The starting design is an 89-residue minibinder that lays its first strand alongside a strand of its target, a segment of WD repeat-containing protein 92.

Target sequence: MIRFCSIHIQEAHKSTIWQVRHLPQNRDIFMTAGGAGNLHLWKYEYPAQRSKKDSDEVDMGVAGTVTLLQNVTLSTQPIASLDWSPDKQGLCVCSAFDQSVRVLIVTKLNRV

Starting binder sequence: VEIIVFTFRPNRDTRRLDVDVRVYGPDSDLIRERRYDVPLDVGDAPLAFAIDPDGNILVFRRDGDDLYVWIFKLDDDLNIASVQYRRIQ

The binder's Glu2, Ile4, Phe6 and Phe8 make backbone hydrogen bonds to the target's Thr107, Ile105, Val103 and Val101, respectively. On one face of this shared sheet, binder Ile3, Val5 and Thr7 meet the side of the target bearing Val106, Leu104 and Arg102. On the other, binder Phe6, Phe49, Ile51, Ile57 and Leu78 cover a hydrophobic patch of target Leu91, Val101, Val103 and Ile105. All structures and binding outcomes here are computed, and none has been checked by experiment. Each variant is built on the incumbent, the best design so far, and compared with it.

The first variant, Val5Ala/Phe8Ile/Phe49Tyr/Leu74Phe, neither helps nor hurts predicted binding. Binder Tyr49 hydrogen-bonds to target Ser81, Asp83 and the backbone of Leu82, while binder Phe74 reaches target Leu91, Val103 and Ile105. Ile8 keeps its backbone pairing, but the short Ala5 only grazes target Leu74 and Leu104, which valine held closely. Gains and losses may cancel, and the starting design remains the incumbent.

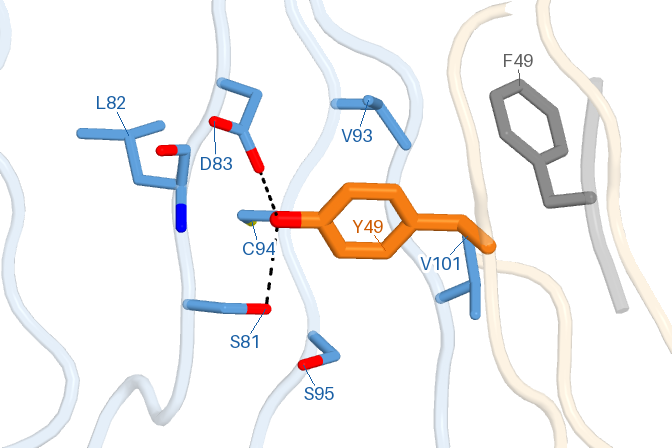
Phe49Tyr near target Ser81, Asp83 and Val101, with the old side chain gray, the new one orange and target residues blue. Only one of the repeated predictions is pictured each time, with dashes for its possible hydrogen bonds; some don't hold up in repeat predictions, and the text doesn't count them.

With Ile4Met/Phe49Leu, modelled binding holds steady, and the incumbent stays. Binder Met4 makes the same backbone bond to target Ile105 as isoleucine did. Leu49 retains target Val101 and adds Val103, suggesting that this patch accepts an aliphatic side chain as readily as a ring.

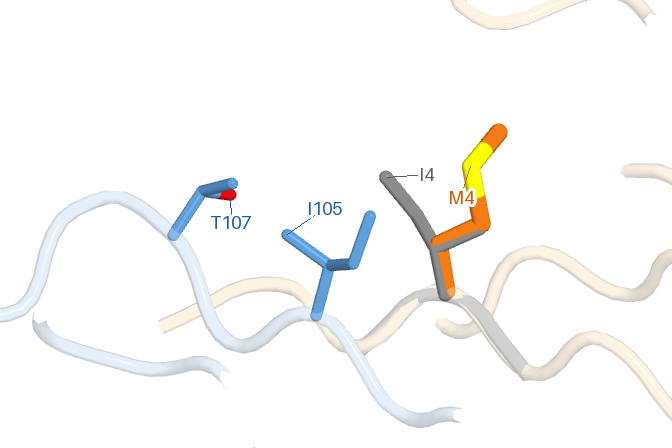
Ile4Met beside target Ile105 and Thr107.

Were the binder to take on Ile4Ser/Val5Asn/Thr7Gln/Phe8Tyr, the predicted result would be a loss of binding, so these edits are dropped. The backbone pairing survives, and binder Gln7 shifts its hydrogen bond from target Arg102 to Ser100. Asn5 keeps valine's neighbours but puts an amide against target Leu74 and Leu104. That mismatch may be costly, as may the weaker strand preference of serine and asparagine.

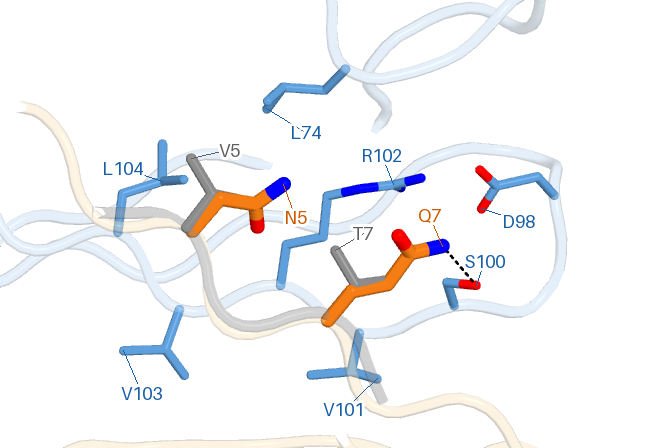
Val5Asn and Thr7Gln near target Leu74, Ser100, Arg102 and Leu104.

Glu2Asp/Phe49Ile/Ile51Val/Ile57Phe makes no appreciable difference to computed binding and is not kept. Binder Asp2 gains a salt bridge to target Lys108, while Val1 loses target Leu109. The other edits exchange one hydrophobic group for another and preserve contact with target Leu91, Val101 and Val103, which probably explains why so little changes.

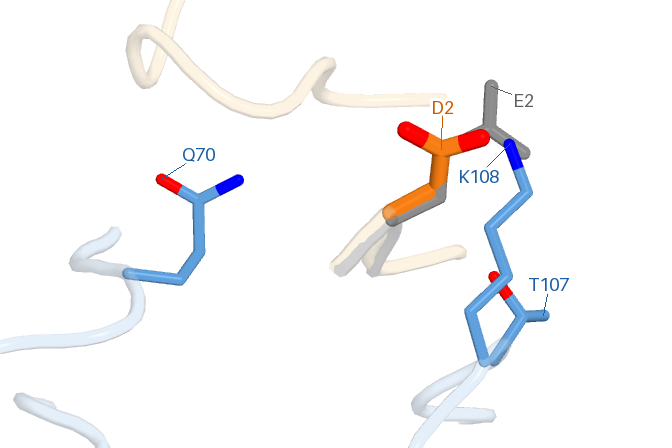
Glu2Asp beside target Thr107 and Lys108.

With Glu2Met/Ile3Val, predicted binding again stays level, leaving the incumbent in place. Binder Met2 still pairs with target Thr107 through the backbone, so an acid appears dispensable here. Val3 keeps target Gln70 and Val106 and trades Leu104 for Val72, one nonpolar partner for another.

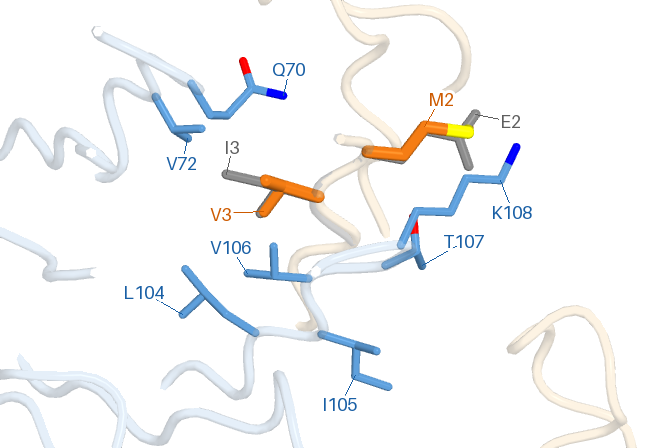
Ile3Val and Glu2Met near target Gln70, Val72, Val106 and Thr107.

Were Phe6Gln/Ile57Met introduced, binding would be expected to weaken, and the pair is set aside. Binder Gln6 keeps the backbone bond to target Val103 but loses the ring's contact with Val103 and Ile105. Met57 also lets go of that valine. Both edits uncover the same hydrophobic patch, a likely cause that cannot be assigned to either alone.

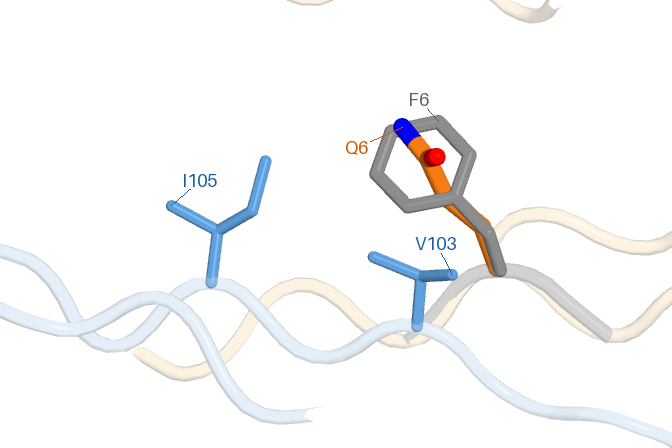
Phe6Gln beside target Val103 and Ile105.

The variant Val5Gln/Phe8Leu hurts predicted binding and is discarded. Binder Gln5 hydrogen-bonds to target Arg102, but Thr7 loses its own bond to that arginine, and binder Leu78 leaves target Ile105. Leu8 preserves the strand pairing. As with asparagine, a polar group at position 5 may be a poor neighbour for the target's leucines.

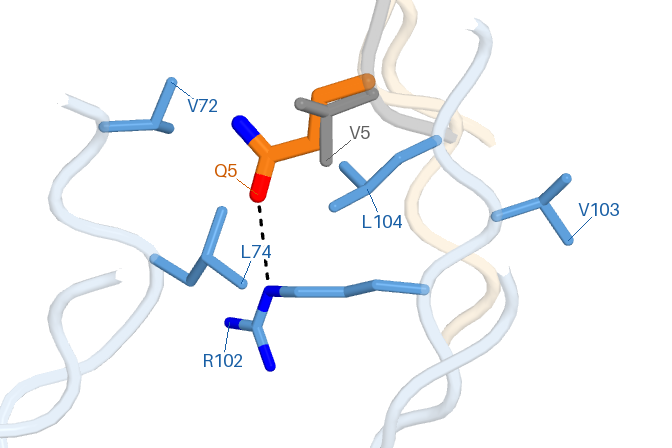
Val5Gln near target Leu74, Arg102 and Leu104.

With Val1Tyr/Glu2Ser/Ile4Val/Phe6Arg, modelled binding weakens sharply, and the incumbent stands. Binder Tyr1 keeps target Val106 and Leu109 and adds Leu69 and Lys108, while Ser2 and Val4 maintain their backbone bonds. The conspicuous loss is at position 6, where arginine gives up contact with target Val103 and Ile105. A charge beside that nonpolar surface is the likeliest culprit.

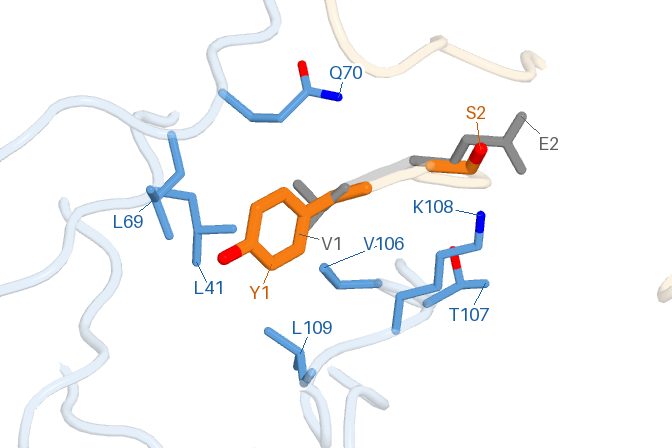
Val1Tyr and Glu2Ser near target Leu69, Val106, Thr107 and Leu109.

Were the binder to adopt Ile3Leu/Ile4Val, the result would be an improvement in predicted binding, and this variant becomes the incumbent. Binder Leu3 keeps target Gln70 and exchanges Leu104 and Val106 for Val72, while Val4 pairs with target Ile105 as before. Binder Glu2 now rests against target Lys108, but Ser28 loses some hydrogen bonding to target Gln70 and Asn71. The contacts do not readily explain the gain.

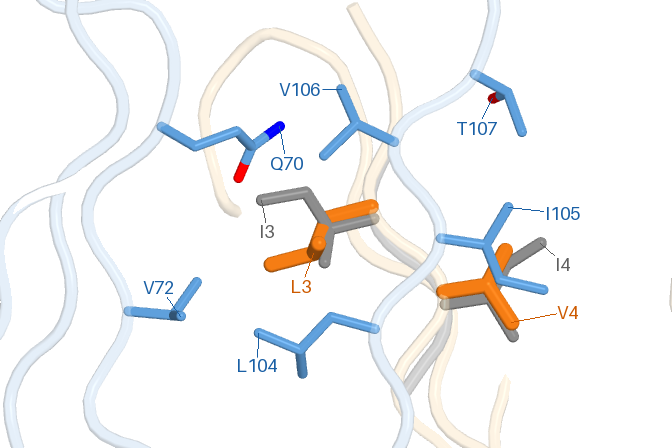
Ile3Leu and Ile4Val near target Gln70, Val72, Ile105 and Val106.

Val4Glu/Phe8His/Tyr24Arg/Ile57Val does great harm to computed binding and is abandoned. The binder can no longer be placed reliably, so new contacts cannot be read. In the incumbent, Val4 and Phe8 belong to the pairing strand, Tyr24 covers target Val72 and Ile57 covers target Val103. Adding so much polarity around a largely nonpolar interface plausibly unsettles it.

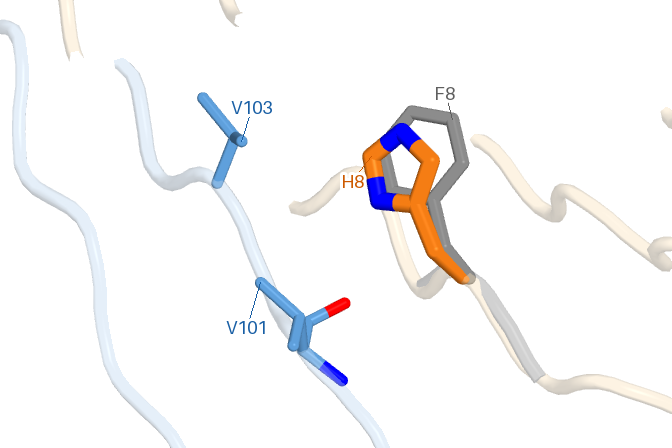
Phe8His with target Val101 and Val103.

With Phe49Val/Pro53Lys, predicted binding improves, and both edits are carried forward. Binder Val49 touches target Val93 as well as Val101, and binder Phe8 and Leu47 also close onto that Val101. Lys53 keeps proline's backbone hydrogen bond to target Lys88. A smaller residue at 49 may let its neighbours settle, although leucine and isoleucine brought no gain in earlier combinations, and the lysine may share the credit.

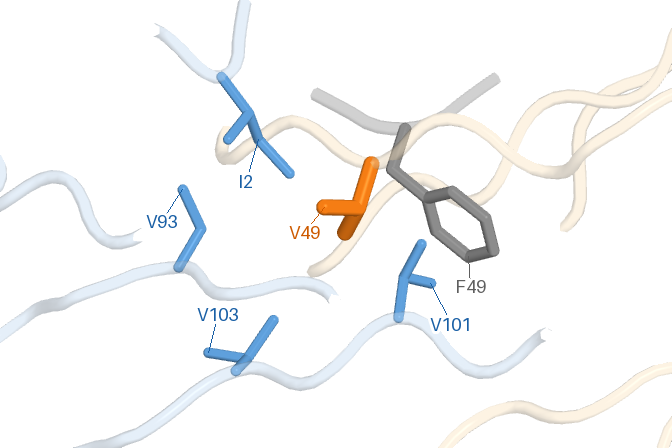
Phe49Val near target Val93, Val101 and Val103.

Were Val4Ile/Pro26Glu/Ile51Thr/Val59Ile added, binding would be expected to strengthen, making this the new incumbent. Binder Glu26 forms a salt bridge with target Arg111, whereas proline only brushed target Leu69 and Gln70. Thr51 keeps target Leu91 but loses Val103, Ile59 just reaches target Val101, and binder Lys53 now leans on target Asp87. Position 4 returns to isoleucine with its pairing intact. The salt bridge is an attractive explanation, though it is not tested alone.

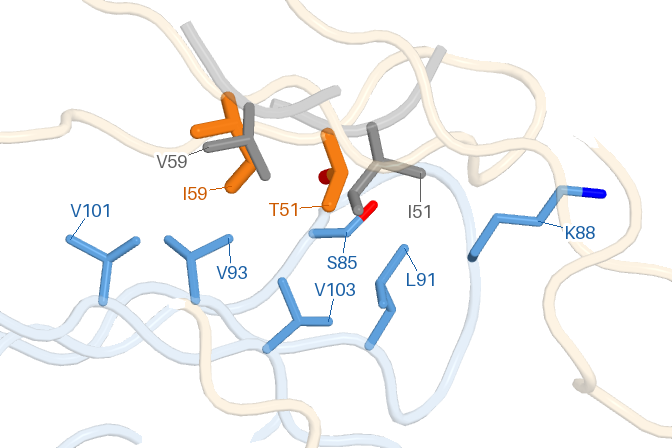
Ile51Thr and Val59Ile near target Leu91, Val101 and Val103.

The variant Tyr24Pro/Leu74Gln badly hurts modelled binding and is rejected. Binder Pro24 still touches target Val72, but binder Gly25 and Val1 lose their backbone bonds to target Gln70, and Phe6 slips off target Val103. Proline lacks an amide hydrogen and may distort the binder's second strand. Binder Gln74, like the leucine before it, hardly meets target Ile105, so any cost there may lie in the binder's own fold.

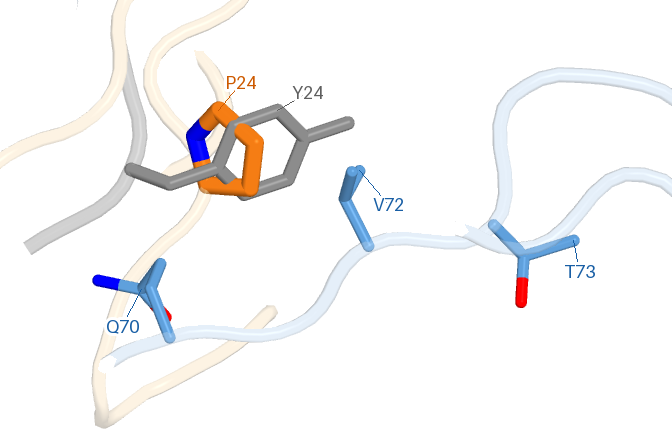
Tyr24Pro near target Gln70, Val72 and Thr73.

With Glu2Arg/Leu3Ile/Phe6Ile/Glu26Ser, predicted binding falls steeply, and the incumbent is retained. Binder Arg2 puts a like charge beside target Lys108, where the incumbent's glutamate makes a salt bridge, and Ser26 forfeits the bridge to target Arg111. Ile3 regains target Val106, but Ile6 loses the ring's hold on target Val103 and Ile105, suggesting that hydrophobicity alone is insufficient there. Several of these losses could contribute.

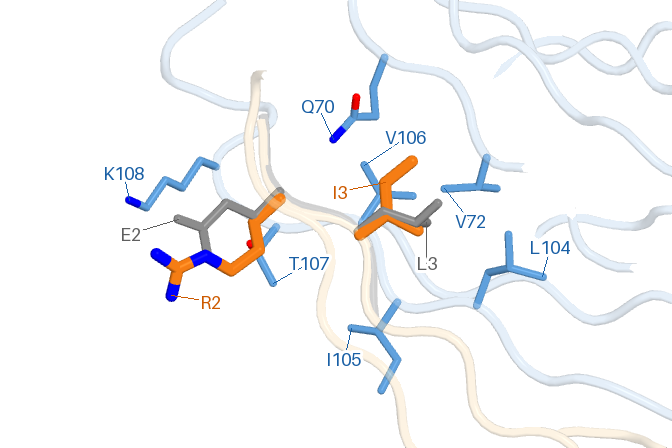
Leu3Ile and Glu2Arg near target Val72, Val106, Thr107 and Lys108.

Were the binder to carry Val1Ala/Leu47Lys, the computed result would be weaker binding, so neither edit is taken up. Binder Ala1 keeps its backbone bond to target Gln70 but loses valine's contacts with Leu69, Val106 and Leu109. Lys47 no longer rests on target Val101. Each edit removes nonpolar contact, which probably accounts for the decline.

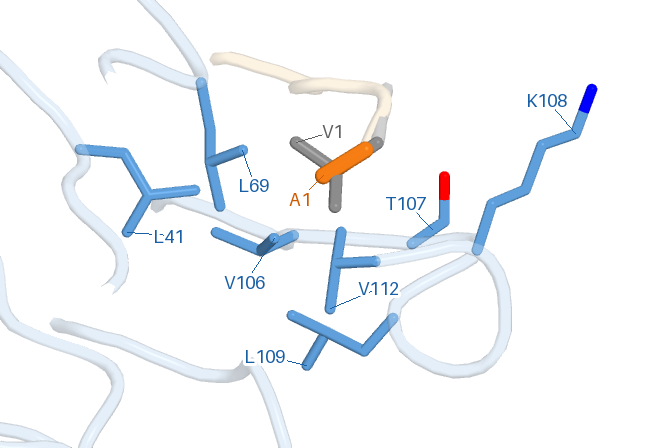
Val1Ala near target Leu69, Val106 and Leu109.

Val5Trp/Asp54Glu greatly reduces predicted binding and is not adopted. Binder Trp5 keeps target Leu74 and Leu104 and adds Leu39, Val72 and Arg102. However, binder Thr7 loses its hydrogen bond to that arginine, and binder Arg9 comes close to its like charge. Glu54, like aspartate, only skims target Lys88. The indole may crowd the site despite touching more of it.

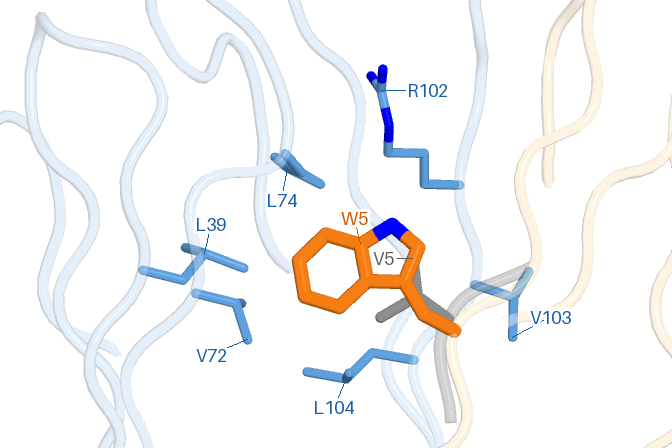
Val5Trp among target Leu39, Val72, Leu74, Arg102 and Leu104.

The best design overall is therefore the standing incumbent, which differs from the start by Ile3Leu/Pro26Glu/Phe49Val/Ile51Thr/Pro53Lys/Val59Ile. It is predicted to bind far better than the starting design, with a confidently modelled interface.

Final binder sequence: VELIVFTFRPNRDTRRLDVDVRVYGEDSDLIRERRYDVPLDVGDAPLAVATDKDGNILIFRRDGDDLYVWIFKLDDDLNIASVQYRRIQ

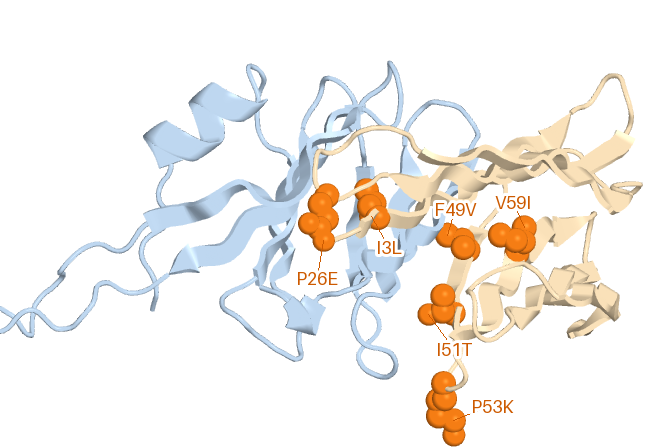
The whole final complex, with the target pale blue, the binder pale orange and side chains that differ from the start as orange spheres.

Since every variant combines edits, preferences at single positions remain inferences. The predictions favor a binder that pairs positions 2, 4, 6 and 8 with the target strand from Thr107 to Val101 and covers the nonpolar surface on both faces. Phenylalanine is favored at 6, over target Val103 and Ile105, as every variant replacing it loses those side-chain contacts and fares worse. Around it, the model favors hydrophobic residues at binder positions 4, 8, 47 and 57, with a compact valine at 49 and room for threonine at 51. On the other face, it favors binder Val1, Leu3, a small nonpolar residue at 5, Thr7 against target Arg102 and Tyr24 over target Val72.

At the rim, the best predicted design places Glu2 and Glu26 opposite target Lys108 and Arg111, although methionine is tolerated at 2. The predictions argue against polar or charged groups on the hydrophobic patch, an amide or a bulky ring at 5, alanine at 1, proline at 24 and a positive charge facing target Lys108.